Interviewer: The nanobody covers a patch of strands and loops on a TIGR03067 domain-containing protein from Spirosomataceae. The target's sequence is: MQKARIFLFMLLLGMAVGGHTQANQRNKVFVGKWEISIADSPEIKFITNLVRKKGRLTGELTDTRNPAAPKLPITRVEEKGNSMSIFYTSAEKKELTIDLTKVDADNLKGTMYTFDASAKRIK

The starting nanobody, numbered sequentially rather than by an antibody scheme, is: QVQLVEYGGGSVQAGGYLRLSCVASGSILSKSPVGWYRQAPGKERELVASIRSSGKTYYADSVKGRFTISRDNAKNTVYLQMNSLKPEDTAVYYCAAANRQTLYFDYWGQGTQVTVSS

The two are predicted to dock like this:
Amino acid sequence: MQKARIFLFMLLLGMAVGGHTQANQRNKVFVGKWEISIADSPEIKFITNLVRKKGRLTGELTDTRNPAAPKLPITRVEEKGNSMSIFYTSAEKKELTIDLTKVDADNLKGTMYTFDASAKRIK
Amino acid sequence: QVQLVEYGGGSVQAGGYLRLSCVASGSILSKSPVGWYRQAPGKERELVASIRSSGKTYYADSVKGRFTISRDNAKNTVYLQMNSLKPEDTAVYYCAAANRQTLYFDYWGQGTQVTVSS
């Protein structure tokens, strides 16, 4: 009876510690500066610095073709595992979405609106 | 300056088929995302199918398995093959193309009527 309770406690502690560590790693997956590229259009790139404020990712998108233009505001970011959806306001004042999935620590792949896109972490 | 023209609309009995074409002026459509939208009377316009620059496709659940979008870059044309048509598919069908500079569907055709009789 005592060995079974100790085993169950250690198992629950291990799952809680593992879950906390896994959640902490997920918290950092998308933080940082990203260059988003549009497939087949190498001139079209956006830069965003995603930061975490009160547990939420936030930032802005800069169109590198016209850096003097107003930045595109990010209204929210939804994270699900190794994927995220960035909701932003386009220059045409429409809410659009960037959907990106982790390829590795420095590379994401997905879409910007209906365009195929990728993202590379930059410094 | 980009003009889109839809062809191939008409009337058909339920269970029938139609093939819509979207022809664009100029060559820019060959790599732009293209979508087919439809609007039934009293309803909002809805995306039916789209094809991305990579060639990857999307279908609304209501048409999945019955409709096929394809692109012929040599003809600067996008097709919507509509099989097993239902009365619920009755609508005006619009071709739309993305503007690569704005990354938005800025170009629209005038639409073609599809009517499916019981």

What is that surface like?

Designer: Target residues Ile38, Ile44, Phe46, Met112 and Phe115 form a hydrophobic patch, covered by the binder's CDR3. Around it lie Asp40, Arg65 and Asp116, all in loops. Every structure and binding effect here is computed, not measured in a laboratory.

Interviewer: Is the R100Y design predicted to be the better binder?

Designer: Yes, predicted better, so it carries forward. In CDR3, Arg100 hydrogen-bonds to the target's Ser41 and Ala39 backbone and rests against Phe115. Tyrosine gives up those bonds but contacts Ile38, Ile44 and Phe115. An aromatic ring probably suits this hydrophobic patch better than a charged tip.

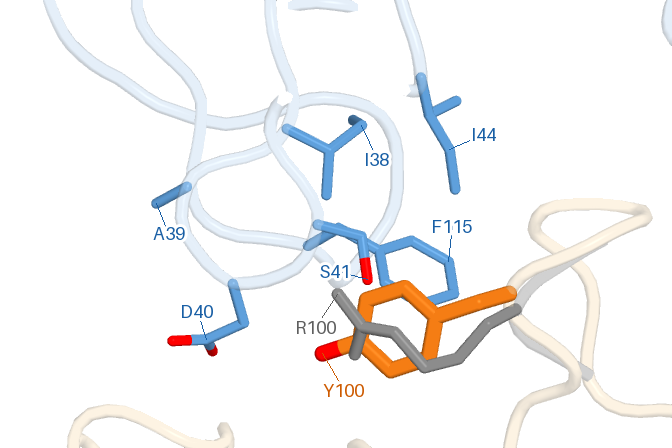
R100Y near Ile38, Ile44 and Phe115, with the old side chain gray, the new one orange and target residues blue. Only one of the repeated predictions is pictured each time, with dashes for its possible hydrogen bonds; the text counts only contacts that most of the models share.

Interviewer: How would you categorise S54Y+L103I?

Designer: Strongly affinity-reducing, in the prediction. In CDR2, Ser54 hydrogen-bonds to the target's Asp116, while CDR3's Leu103 nestles against Ile38, Phe46, Met112 and Phe115. The new design has no reliable placement. Either tyrosine's bulk or isoleucine's different branching could be responsible.

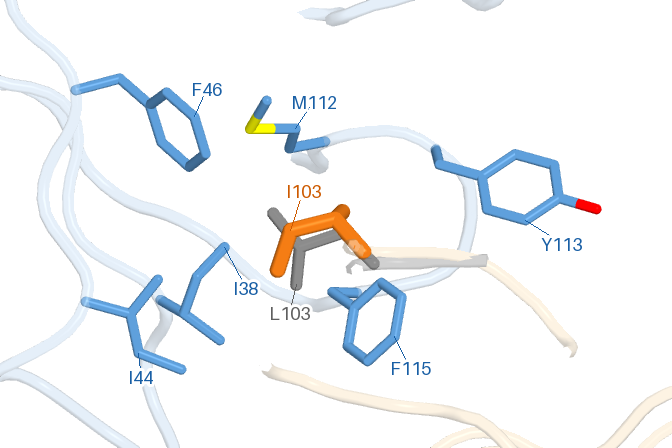
L103I beside the target's Ile38, Phe46, Met112 and Phe115.

Interviewer: Would L29V+Y58D bind weaker or stronger than the best design so far?

Designer: Stronger, the model suggests, and both replacements stay. Neither position, in CDR1 and CDR2 respectively, keeps hold of the target before or after. Tyr100 gains a hydrogen bond to the target's Asp40 and a backbone one to Arg65, so the benefit may be indirect.

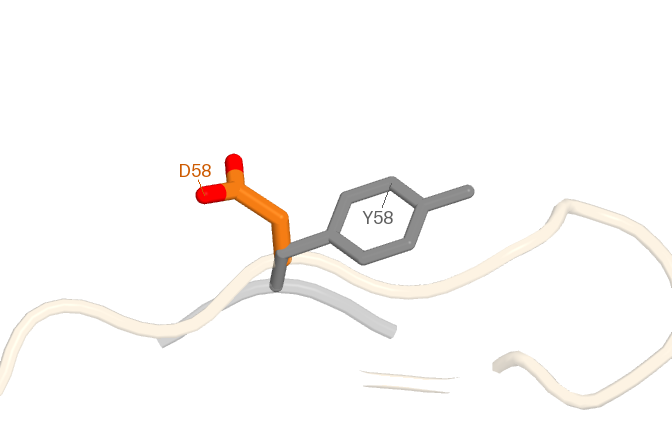
Y58D, with no target residue close enough to draw.

Interviewer: Does S53R+N99S make a better binder?

Designer: No, it is predicted worse. CDR2's Ser53 hydrogen-bonds to the target's Asp40; arginine keeps contact but loses that bond. Position 99 in CDR3 only grazes Phe115 either way, and binder Arg52 loses touch with Thr111. The lost hydrogen bond is a plausible cause.

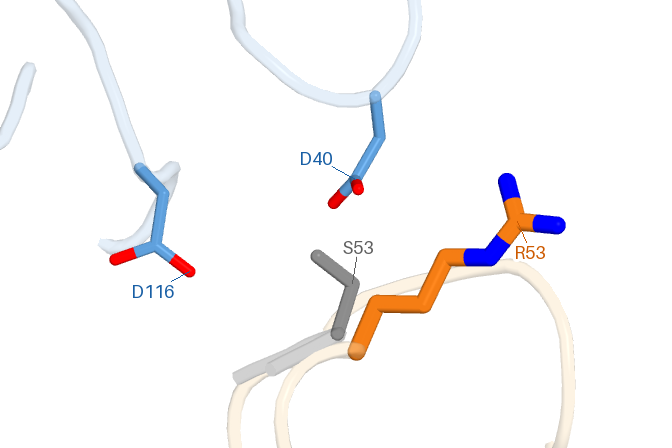
S53R near the target's Asp40 and Asp116.

Interviewer: What category does S53R alone fall into?

Designer: Predicted affinity-reducing, by a wide margin. Serine's bond to the target's Asp40 goes again, and binder Tyr100 loses Asp40 and Ser41. Opposite charges look attractive, but arginine may be too long for a spot that a small hydroxyl fits.

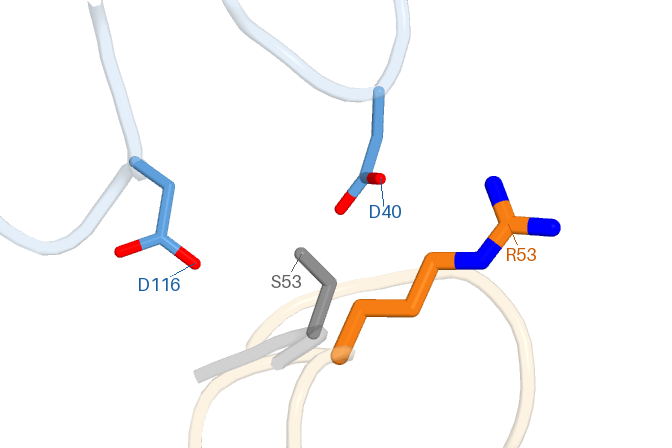
The single replacement S53R, with target residues Asp40 and Asp116.

Interviewer: Weaker or stronger with S53Y+Y100E?

Designer: Much weaker is the prediction, with no dependable binding arrangement. Both original residues hydrogen-bond to the target's Asp40, and Tyr100 also lies against Ile44 and Phe115. Glutamate would bring negative charge beside an aspartate, and tyrosine might crowd position 53, though their effects cannot be separated.

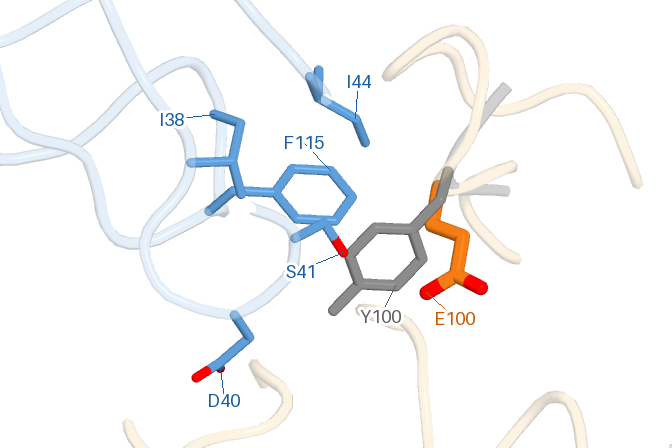
Y100E near the target's Asp40, Ile44 and Phe115.

Interviewer: Is S32N an improvement?

Designer: No, predicted worse. Neither serine nor asparagine at this CDR1 position makes lasting target contact. Yet binder Tyr100 loses the target's Asp40, and Arg52 loses Thr111. The larger side chain may disturb neighbouring loops.

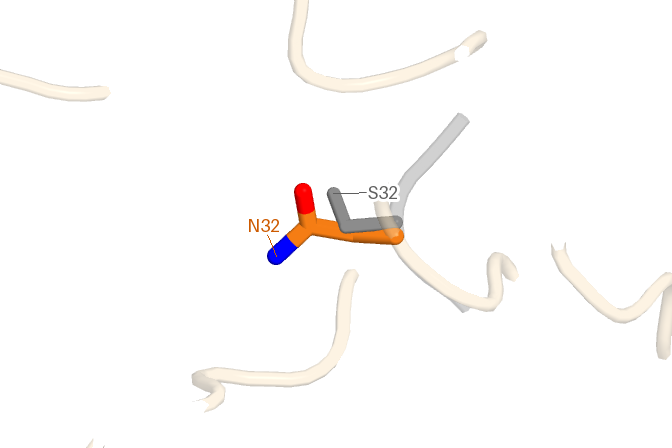
S32N, with no target residue within drawing range.

Interviewer: How do you classify Y100L+Q101R?

Designer: As sharply affinity-reducing in the model, which cannot settle on a complex. Leucine remains hydrophobic but lacks Tyr100's ring and cannot hydrogen-bond to the target's Asp40 through its side chain. Gln101 binds Arg65 through its backbone, which arginine could also do, so I suspect position 100 more.

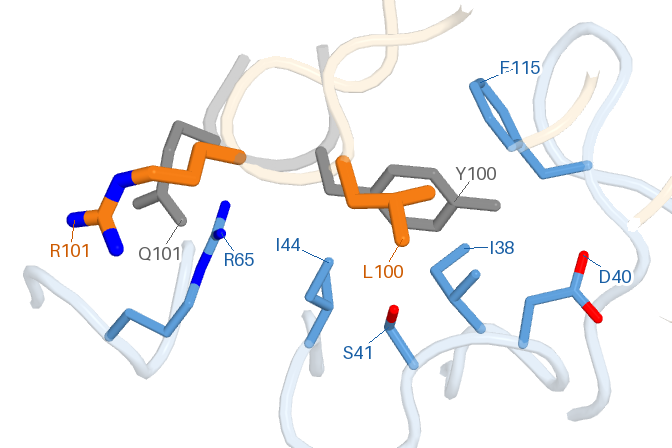
Y100L+Q101R near the target's Asp40, Ile44, Arg65 and Phe115.

Interviewer: Would K56S+Q101R bind weaker or stronger?

Designer: Stronger is expected, making this the best design so far. Position 56 in CDR2 has no stable target contact with either residue, and Arg101 keeps the backbone bond to the target's Arg65. The contacts don't explain the gain, but arginine is tolerated here, which supports suspecting Y100L earlier.

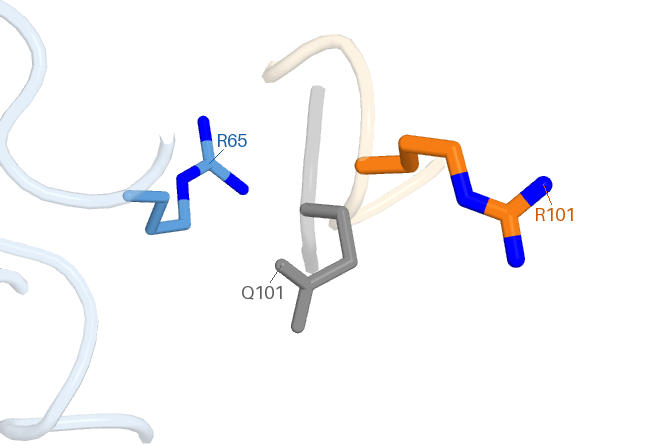
Q101R beside the target's Arg65.

Interviewer: Is S32Y+F105Y the better binder?

Designer: No, predicted far worse. In CDR3, Tyr105 keeps phenylalanine's contacts with the target's Tyr113 and Thr114 and adds a hydrogen bond to Thr114. Position 32 still stays off the target. However, binder Ser54 loses its backbone bond to Asp116, and Tyr100 loses Ile44. The new bond may not offset such shifts.

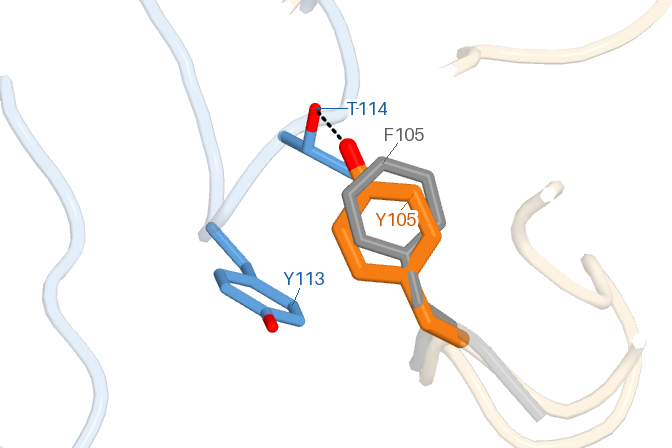
F105Y beside the target's Tyr113 and Thr114.

Interviewer: Where would you place V34M+S53R?

Designer: Among the strongly affinity-reducing predictions. Position 34 in CDR1 makes no persistent target contact either way. Arg53 now forms a salt bridge with the target's Asp40, replacing serine's hydrogen bond, but binder Arg52 loses its salt bridge to Asp116. Even when paired, arginine seems a poor fit.

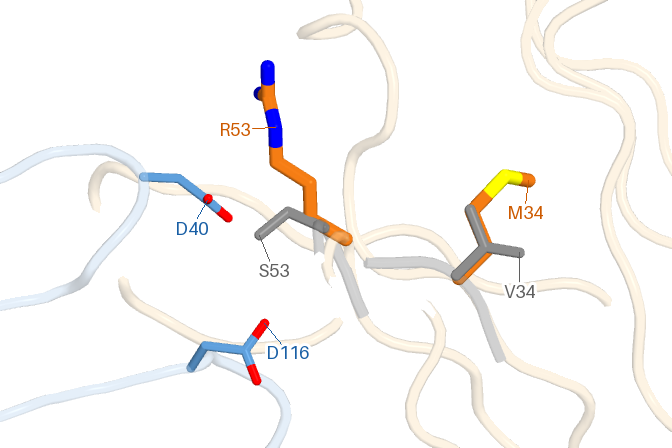
V34M+S53R, with the target's Asp40 and Asp116.

Interviewer: Does P33A+S53T weaken binding or strengthen it?

Designer: It is predicted to weaken it greatly, leaving no trustworthy placement. CDR1's Pro33 sits against the target's Thr114 and Phe115, and alanine offers less surface and rigidity. Threonine keeps a hydroxyl for Asp40 but adds a methyl group. Either could matter.

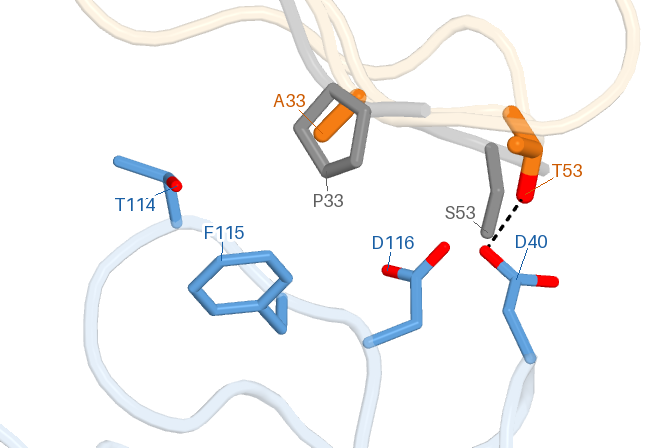
P33A+S53T near the target's Asp40, Thr114 and Phe115.

Interviewer: Is S53R+N99S better now that the design carries Ser56 and Arg101?

Designer: No, predicted far worse. Position 53 again loses its hydrogen bond to the target's Asp40, while position 99 still just brushes Phe115. Binder Ser54 also loses its backbone bond to Asp116, and Leu103 loses Ile44. This reinforces the apparent preference for serine at 53.

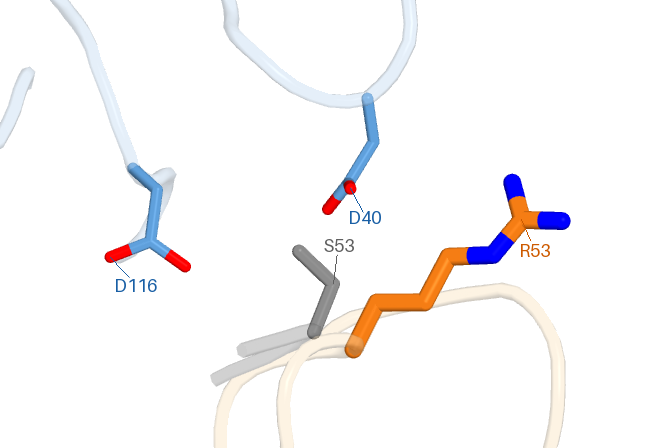
S53R with target residues Asp40 and Asp116 alongside.

Interviewer: Which category fits Y100R+F105Y?

Designer: Affinity-reducing, with a large predicted loss. Arg100 hydrogen-bonds to the target's Ser41 and the backbone of Ala39 and Asp40, but gives up tyrosine's contacts with Ile44 and Arg65. Tyr105 again bonds to Thr114. These new polar contacts apparently cannot replace the ring at 100, though F105Y may share the blame.

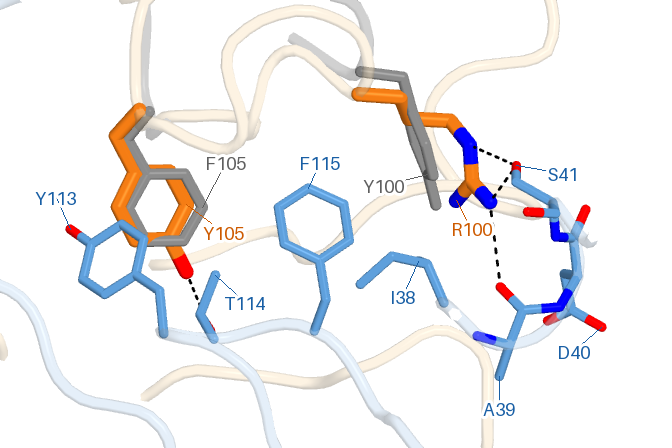
Y100R+F105Y near the target's Asp40, Ser41, Thr114 and Phe115.

Interviewer: Would L103S+F105L bind weaker or stronger?

Designer: Far weaker, most likely, and the model finds no convincing complex. Serine would leave the target's hydrophobic patch without Leu103's cover, while leucine removes the ring lying against Tyr113 and Thr114. Both plausibly cost nonpolar contact.

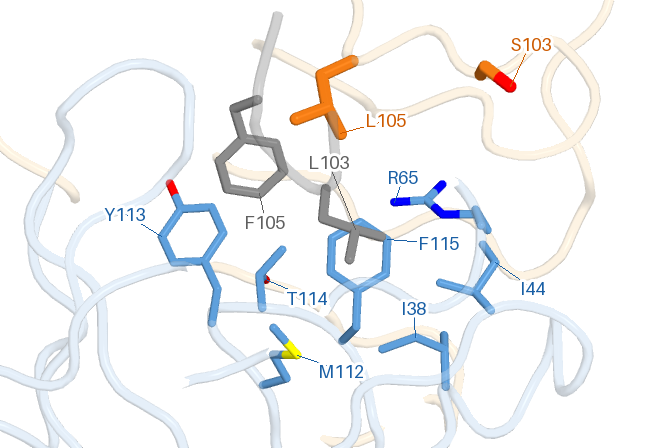
L103S+F105L laid onto the earlier design's pose, near the target's Ile38, Met112, Tyr113 and Phe115.

Interviewer: Is S54P+L103T a better binder?

Designer: No, predicted far worse, with its position on the target uncertain. Ser54 bonds to the target's Asp116 through both side chain and backbone, and proline has neither a hydroxyl nor a backbone NH. Threonine is shorter and more polar than Leu103, so probably covers the patch poorly. Either might suffice.

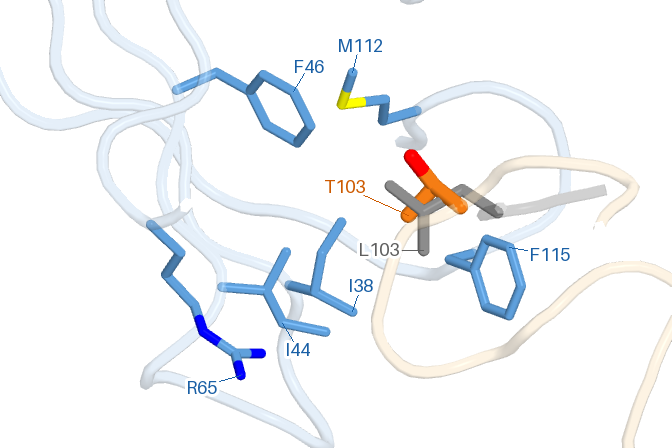
L103T near the target's Ile38, Ile44, Phe46, Met112 and Phe115.

Interviewer: How would you categorise K31R+S54I?

Designer: Affinity-reducing, as computed. In CDR1, Lys31 scarcely reaches the target's Asp40, whereas arginine forms a salt bridge and a hydrogen bond to its backbone. Ile54 touches Asp116 but loses both of serine's bonds, and binder Leu103 loses Ile44. Those losses probably outweigh the gain, though Arg31's own effect is unknown.

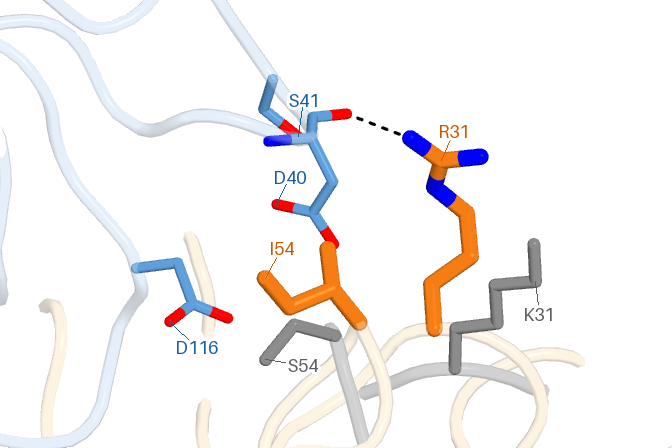
K31R+S54I near the target's Asp40, Ser41 and Asp116.

Interviewer: Which design comes out best overall?

Designer: The one carrying L29V+K56S+Y58D+R100Y+Q101R, predicted to bind far better than the start, with a confidently modelled interface. Its sequence is: QVQLVEYGGGSVQAGGYLRLSCVASGSIVSKSPVGWYRQAPGKERELVASIRSSGSTDYADSVKGRFTISRDNAKNTVYLQMNSLKPEDTAVYYCAAANYRTLYFDYWGQGTQVTVSS

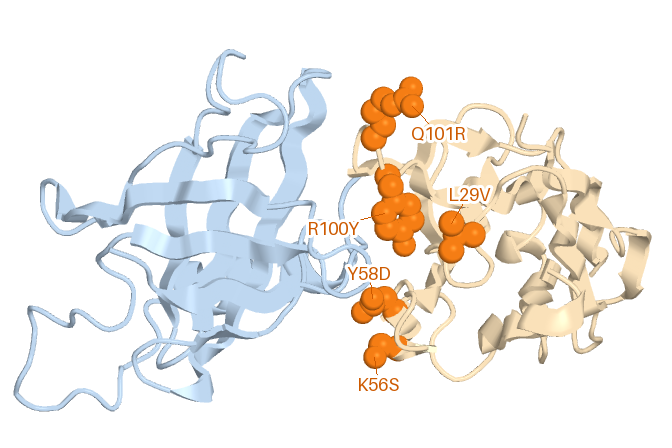
The final complex, with the target pale blue, the binder pale orange and side chains that differ from the start as orange spheres.

Interviewer: So what does this target want from a binder?

Designer: The predictions favor hydrophobic cover flanked by well-placed polar contacts. Binder Leu103 fills the patch around the target's Ile38, Phe46 and Met112, while Tyr100 combines a ring against Ile44 and Phe115 with a bond to Asp40. Pro33, Tyr104 and Phe105 extend the cover along target residues 113 to 115.

At the edge, they favor small hydroxyl side chains, Ser53 for the target's Asp40 and Ser54 for Asp116, with binder Arg52 salt-bridging Asp116. Position 101 meets Arg65 through its backbone and accepts glutamine or arginine.

They argue against arginine at 53 or 100 and asparagine at 32. Enlarging Ser54 or replacing Leu103 or Phe105 also looks risky, though those replacements appear only in pairs. An added salt bridge or hydrogen bond is no assurance of better predicted binding when existing contacts are lost.